Designing a nanobody against ribonuclease VapC

The binder covers a patch of helices and neighbouring loops on ribonuclease VapC from Verrucomicrobiota, where hydrophobic side chains lie among polar and charged ones. Every structure and binding outcome here is computed, and none is measured.

Target sequence: MVCADSSLLLKLYLREPETPAALAALNNVAGPVIFTPLHRLEIVNAIRRNLASQRIHRRQAQSALQTLRSDLRSGFYLQPPLDWTRVFQRAHQLSRKHARRLLVRSLDLLHVALALELGATEFLTFDDRQKQTASAEGLKVAP

Starting nanobody: EVQLVESGGGVVQPGGSLRLSCVASRILSAIQPLAWYRQTPGNQRDWLATIEGLDDTEYADSVKGRFTVSRDNAKNTVYLQMNSLRPEDTALYYCRDEVTGYWGQGTLVTVSS

Modelled complex:
């Protein structure tokens, strides 16, 4: 199983210069890509914020949401059940271990925590602090 | 690795229609850009059409208005609908992953009386 932070997945739906690298990384992983309620909240909210700030137009936002729904229905994502109490307990452990030194944000820790609780082996992100946190916990990081 | 498999080629009369399919060996995001090319003997592969996302399409002038590329993400399939076929459309047709550069094996279309 592979987990990715929401900002990497967002690049599929709101295209950026890094989108080809995100696609290549996702195509090369061994196993399904995880999608959770946290990913849904962050990605959909980011699309809404981009529309509200006029960084994108309404048609772009509609297309992004339509494509996300299509990927959820096609089986591109695996949507496993999670024990969120255990995820938060692990996120607190990561916070004690990493947050002061690495200045890692709470939501970034939560992504690493859910990856660990699901038994993921690989964590995809462009964020260097999140990479350091995931790598320190034994996850293979890319890109 | 991702492999692409084209199908739906065959023999058709001038003016006829044919639909080609391209299926990937694993489920891809709909954002994955896939393109159709064709090749006649002794020539380079010519780009025909690209689809990115569910409906972001682009066409070569030579096929605009006659060919339509589409995506059925639920079936992990990209199609090329070819209408008003002409003898010059006779070629080997390829699907290509525009991110990785991988090609399918090709499917033969013959337009003849």
């Amino acid at each position: 199983m592979v987990c990715a932070d929401s900002s990497l997945l967002l690049k599929l739906y709101l295209r950026e210069p890094e989108t080809p690298a995100a696609l290549a990384a996702l195509n090369n992983v061994a196993g399904p890509v995880i999608f959770t309620p946290l990913h849904r909240l962050e990605i959909v909210n980011a699309i809404r914020r981009n529309l509200a700030s006029q960084r994108i137009h309404r048609r772009q936002a509609q297309s992004a949401l339509q494509t996300l729904r299509s990927d959820l229905r096609s089986g591109f994502y695996l949507q496993p059940p999670l024990d969120w109490t255990r995820v938060f307990q692990r996120a607190h452990q990561l916070s004690r271990k990493h947050a002061r030194r690495l200045l890692v944000r709470s939501l970034d820790l939560l992504h690493v925590a859910l990856a660990l609780e699901l038994g993921a082996t690989e964590f995809l992100t462009f964020d260097d602090r999140q990479k350091q946190t995931a790598s320190a916990e034994g996850l293979k990081v890319a890109p | 690795e991702v492999q692409l498999v084209e199908s739906g080629g065959g023999v058709v009369q001038p003016g006829g229609s044919l639909r080609l399919s391209c299926v990937a060996s694993r489920i891809l995001s709909a954002i994955q850009p896939l393109a159709w090319y064709r090749q006649t003997p002794g020539n380079q592969r010519d780009w025909l059409a690209t689809i990115e996302g569910l409906d972001d399409t682009e066409y070569a002038d030579s096929v605009k208005g006659r060919f339509t590329v589409s995506r059925d993400n639920a079936k992990n399939t990209v199609y090329l609908q070819m209408n008003s076929l002409r003898p010059e459309d006779t070629a080997l047709y390829y699907c290509r992953d525009e991110v990785t550069g991988y090609w399918g094996q090709g499917t033969l279309v013959t337009v003849s009386s």

Numbering runs sequentially along each chain, without an antibody scheme. Changes are always in the binder, and each candidate is compared with the parent, the best design so far.

1. Problem: P33Y replaces a CDR1 proline that only grazes the target's Leu23. Does it make the association less stable? Solution: Yes, association is predicted to become less stable, and the parent stays. No reliable pose emerges. The large ring may not fit here, or the loop may need proline's rigidity.

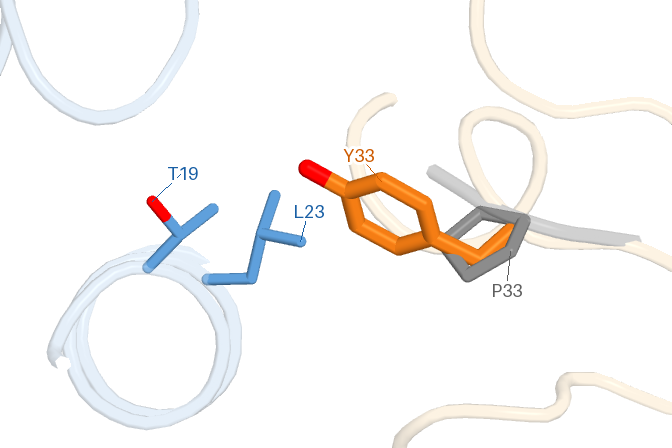
P33Y laid onto the parent's pose near target Thr19 and Leu23, with the old side chain gray, the new one orange and target residues blue. Each close-up shows one of several predicted models, with close polar atoms joined by dashes; the text counts only contacts that most of the models share.

2. Problem: Gln32 in CDR1 hydrogen-bonds to the target's Asn27. What happens to binding when the binder carries Q32M? Solution: Predicted binding improves, and this candidate becomes the parent. Met32 gives up the hydrogen bond and packs against the target's Leu23. Covering a leucine with a flexible, nonpolar side chain is probably worth more than a polar contact that water can also supply.

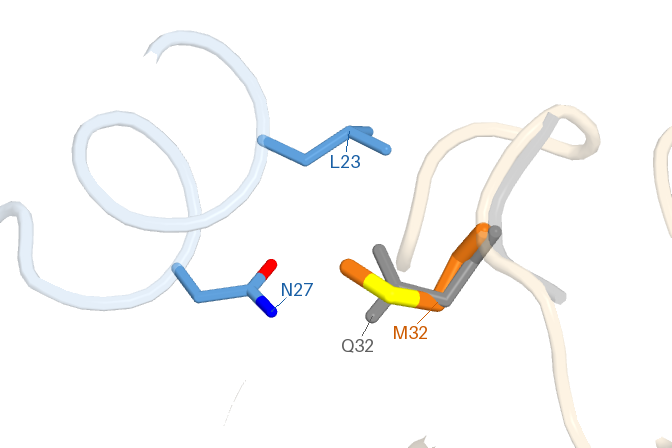
Q32M with target Leu23 and Asn27.

3. Problem: Ile27 in CDR1 rests against the target's Ser74, Gly75 and Phe76. Is I27L deleterious to binding? Solution: Yes, it is predicted to be deleterious, and is dropped. The candidate cannot be placed with confidence. Leucine is just as large but branches farther from the backbone, so shape probably matters here.

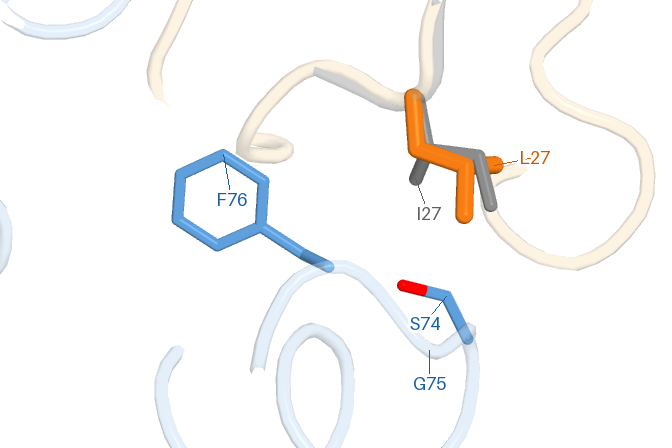
I27L with target Ser74, Gly75 and Phe76.

4. Problem: In CDR2, Leu54 packs against the target's Gln66 and Ser70, while Asp56 has no steady partner. Do L54Y and D56E together make the association less stable? Solution: Yes, the modelled association weakens, so neither is kept. Tyr54 touches only Gln66, and Glu56 forms a salt bridge with the target's Arg15. The binder's framework Asn73 loses hydrogen bonds to the target's Asp71 and Ser70 backbone. The bulky ring may disturb this edge, but neither change is tested alone.

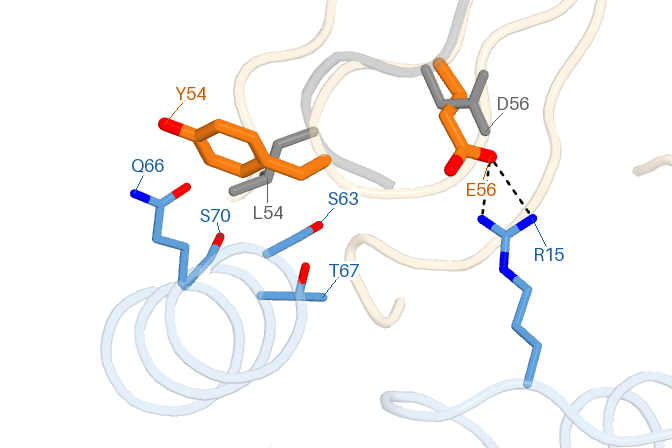
L54Y and D56E with target Arg15, Ser63, Gln66, Thr67 and Ser70.

5. Problem: Ile31 in CDR1 sits against the target's Leu12 and Leu23. What happens to binding with I31L? Solution: Predicted binding deteriorates sharply, and the parent stands. No dependable pose is found. Both side chains are hydrophobic, which suggests that this leucine-lined spot, or the loop facing it, needs isoleucine's particular branching.

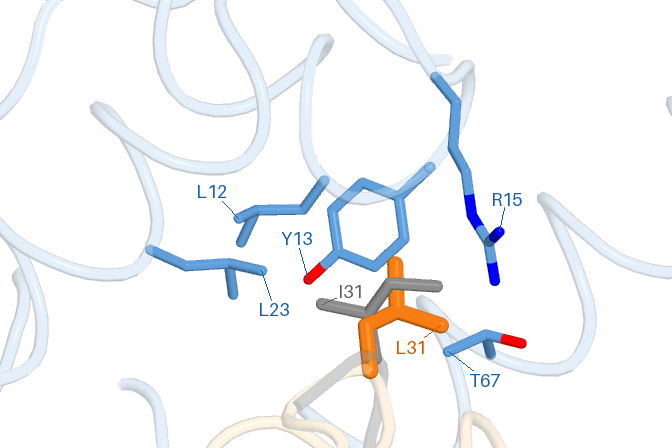
I31L with target Leu12, Tyr13, Arg15, Leu23 and Thr67.

6. Problem: Arg26 in CDR1 hydrogen-bonds to the backbone of the target's Val29, and Glu52 in CDR2 packs and forms a salt bridge with the target's Arg15. Is combining R26T with E52D deleterious? Solution: Yes, the computed effect is severely deleterious, and both are discarded. The pose becomes uncertain. Both side chains are shortened and may fall short of their partners, though either change could be responsible.

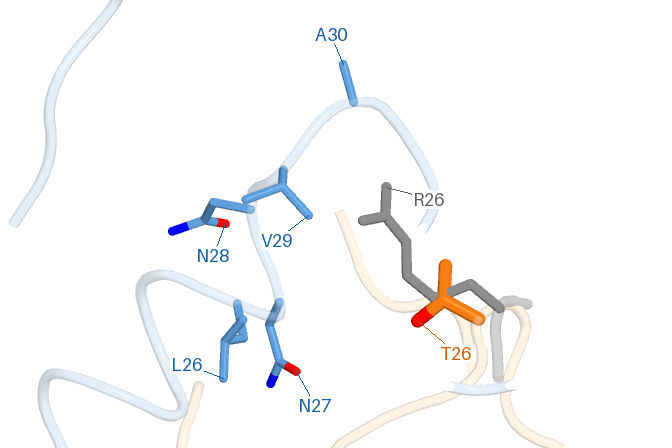
R26T laid onto the parent's pose, with target Leu26, Asn27, Asn28, Val29 and Ala30.

7. Problem: R26K alters the arginine bonded to the target's Val29 backbone, and L54Q alters the leucine against the target's Gln66 and Ser70. Does the pair make the association less stable? Solution: No, predicted stability is about the same, and the parent is retained. Lys26 bonds to the target backbone at Leu26, Asn27 and Val29, as suits an amino group among carbonyl oxygens. Gln54 only brushes Ser70, and the binder's Asn73 loses its bonds to the target's Asp71 and Ser70 backbone. Gains and losses may cancel.

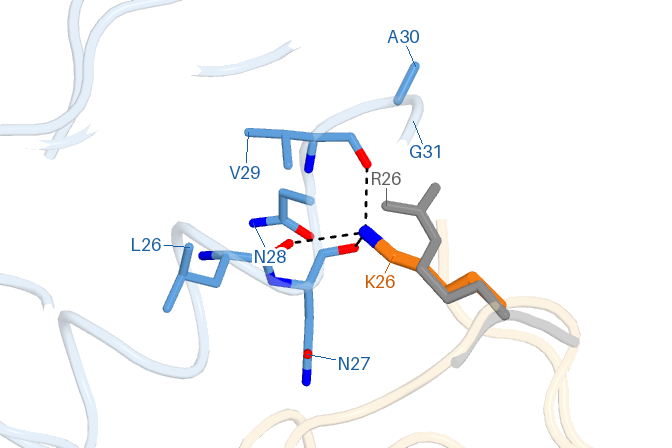
R26K with target Leu26, Asn27, Asn28, Val29, Ala30 and Gly31.

8. Problem: The binder's Met32 lies against the target's Leu23. What happens to binding with M32N? Solution: Binding is expected to deteriorate greatly, so methionine stays. There is no trustworthy pose to inspect. A short, polar asparagine would cover the leucine poorly, which may be costly in this parent.

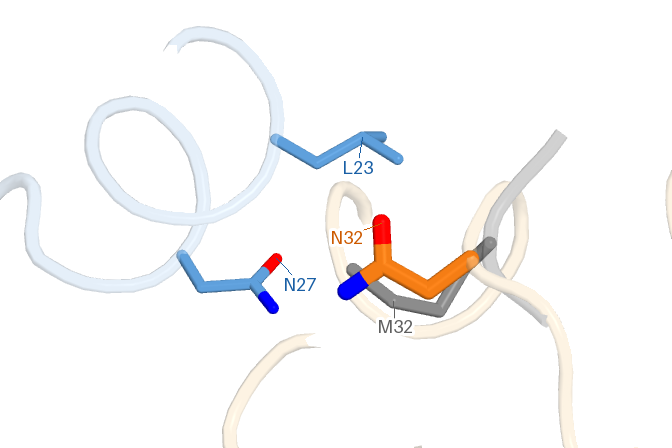
M32N laid onto the parent's pose, with target Leu23 and Asn27.

9. Problem: Ser29 in CDR1 hydrogen-bonds to the target's Asp71 and packs against Phe76. Val99 in CDR3 meets the target's Pro20, Leu23 and Ala24. Are S29P and V99I together deleterious? Solution: No, they are predicted to be advantageous, and both pass into the new parent. Pro29 keeps only the Phe76 contact, Ile99 keeps valine's partners, and the binder's Thr100 now touches the target's Asn27. The binder's Leu54 leaves the target's Ser70, and its Asn73 loses the bonds to Asp71 and the Ser70 backbone. A stiffer loop or fuller hydrophobic packing could outweigh these losses.

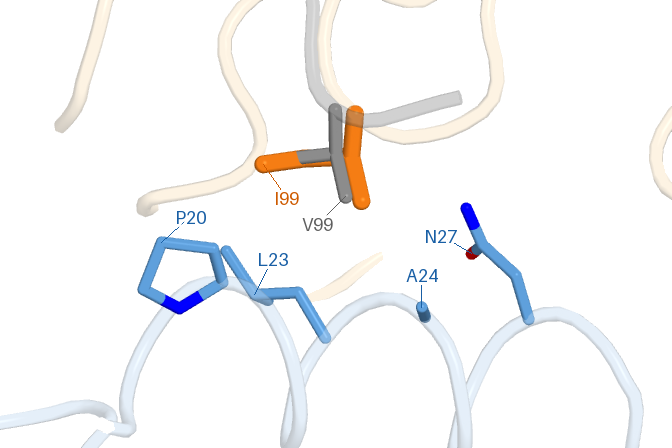
V99I with target Pro20, Leu23, Ala24 and Asn27.

10. Problem: The binder's Glu52 forms a salt bridge with the target's Arg15. Does E52I make the association less stable? Solution: No, computed stability is about the same, and the parent is unchanged. Ile52 hardly reaches Arg15, but the binder's Ile31 now packs against it. The salt bridge seems dispensable, perhaps because pairing charges barely repays the cost of stripping away their water.

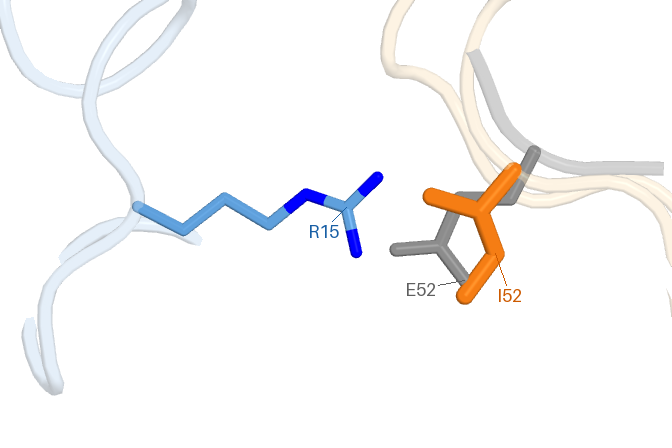
E52I with target Arg15.

11. Problem: Gly53 in CDR2 makes no lasting contact with the target. What happens to binding with G53D? Solution: Predicted binding deteriorates, and glycine remains. Asp53 hydrogen-bonds to the target's Thr67, while the binder's Arg26 stops packing against the target's Asn27. The loop may need glycine's flexibility, or the added charge may sit poorly here.

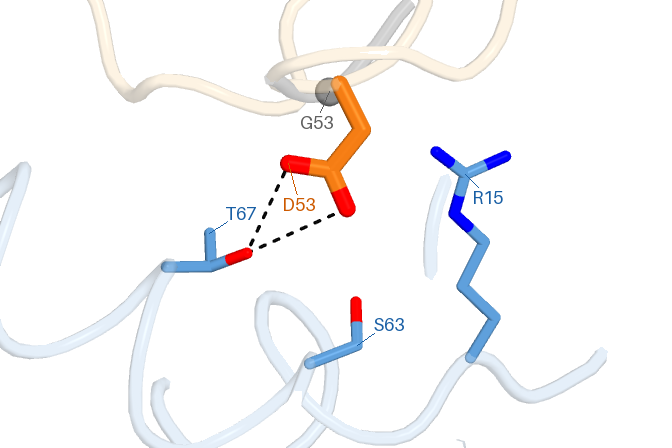
G53D with target Arg15, Ser63 and Thr67.

12. Problem: The binder's Pro33 skims the target's Leu23, and Thr100 in CDR3 packs against the target's Asn27. Is P33V with T100H deleterious? Solution: Yes, the pair is predicted to be strongly deleterious, and is set aside. No convincing pose results. This resembles the earlier loss of Pro33 and suggests that the proline shapes the loop, although the larger histidine could also be at fault.

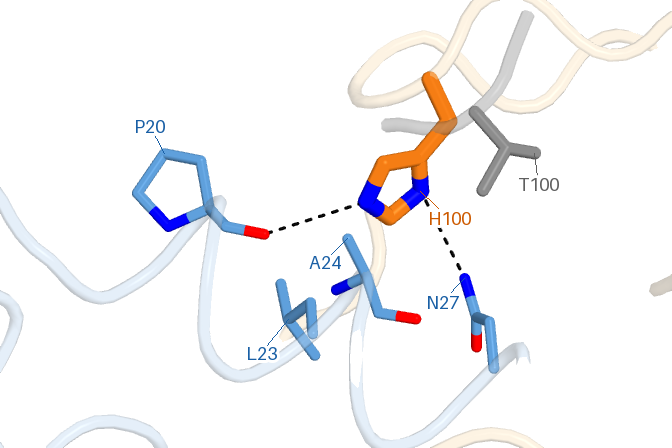
T100H with target Pro20, Leu23, Ala24 and Asn27.

13. Problem: Glu58 in CDR2 has no steady contact with the target. Does E58K make the association less stable? Solution: No, the modelled association becomes more stable, giving a new parent. Lys58 has no steady target partner either, so the contacts do not explain the gain.

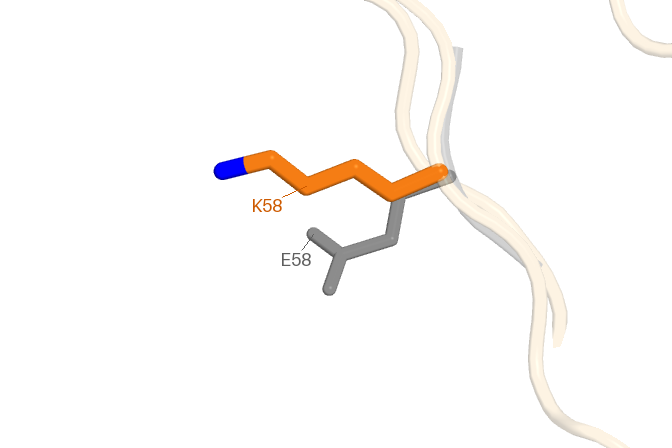
E58K, with no target residue close enough to be drawn.

14. Problem: The binder's Arg26 now bonds to the target backbone at Leu26 and Asn27, and both it and Thr100 pack against Asn27. What happens to binding with R26K and T100S? Solution: Predicted binding improves, and both changes are carried forward. Lys26 keeps arginine's contacts and adds a bond to the Val29 backbone, while Ser100 only just touches Asn27. Lysine may fit this stretch of backbone better, but it is never tested alone and cannot take sole credit.

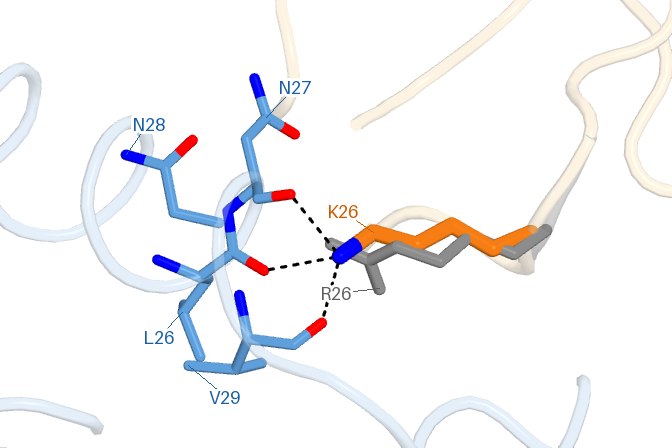
R26K with target Leu26, Asn27, Asn28 and Val29.

15. Problem: The binder's Pro29 packs against the target's Phe76, and Met32 against the target's Leu23 and Asn27. Are P29S and M32N together deleterious? Solution: No, they are predicted to be neutral, and the parent stays. Ser29 keeps Phe76 and regains Asp71, while Asn32 hydrogen-bonds to Asn27, which the binder's Asp97 releases. The binder's Leu54 returns to the target's Ser70, and its Asn73 recovers the bonds to Asp71 and the Ser70 backbone. Those contacts were also present when M32N fared badly, so they cannot explain the difference. Changes acquired since then may cushion the loss of methionine.

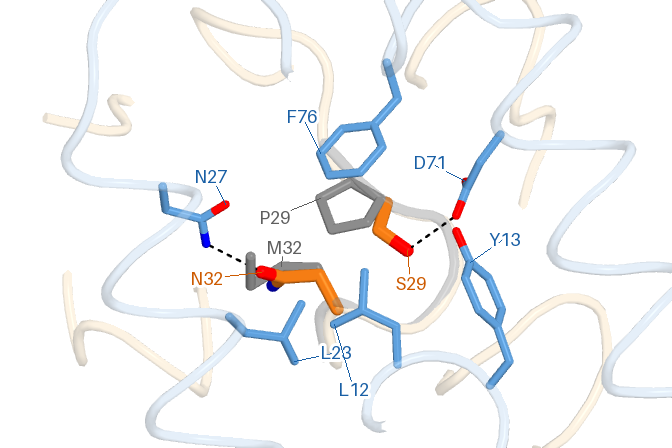
P29S and M32N with target Leu12, Tyr13, Leu23, Asn27, Asp71 and Phe76.

The best design is candidate 14, carrying R26K, S29P, Q32M, E58K, V99I and T100S. It is predicted to bind far better than the starting nanobody, with moderate confidence in its modelled interface.

Final sequence: EVQLVESGGGVVQPGGSLRLSCVASKILPAIMPLAWYRQTPGNQRDWLATIEGLDDTKYADSVKGRFTVSRDNAKNTVYLQMNSLRPEDTALYYCRDEISGYWGQGTLVTVSS

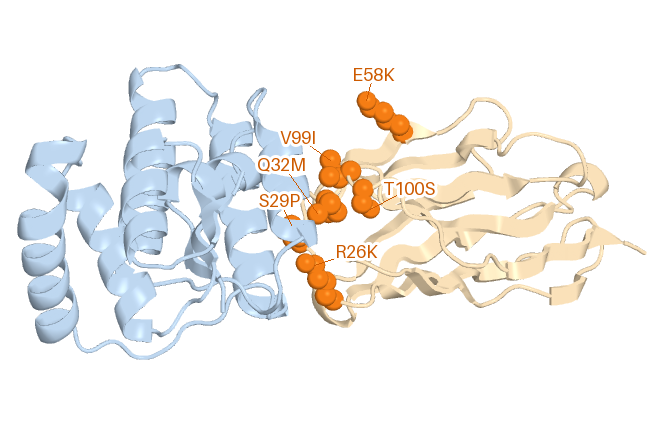
The final complex, with the target pale blue, the binder pale orange and side chains that differ from the start as orange spheres.

What does this target want from a binder? The predictions favor an interface carried mainly by CDR1, with hydrophobic side chains of specific shape. The binder's Ile31 covers the target's Leu12 and Leu23, and its Ile27 lies along the target's Ser74 to Phe76. Methionine at binder position 32 and isoleucine at 99 add packing around Leu23, though the need for methionine depends on the rest of the sequence. At binder position 29, proline or serine can meet the target's Phe76.

At the edges, the predictions favor a long, positive side chain at binder position 26, lysine in the best design, facing the target backbone at Leu26, Asn27 and Val29. They also favor lysine at 58, for reasons the contacts do not reveal. The salt bridge from the binder's Glu52 to the target's Arg15 appears optional.

The changes to avoid are leucine at binder position 27 or 31, aspartate at 53 and, probably, any replacement of Pro33. The pairs R26T with E52D, L54Y with D56E, and P33V with T100H are also disfavored. On this surface, a new hydrogen bond or salt bridge is no guarantee of better predicted binding.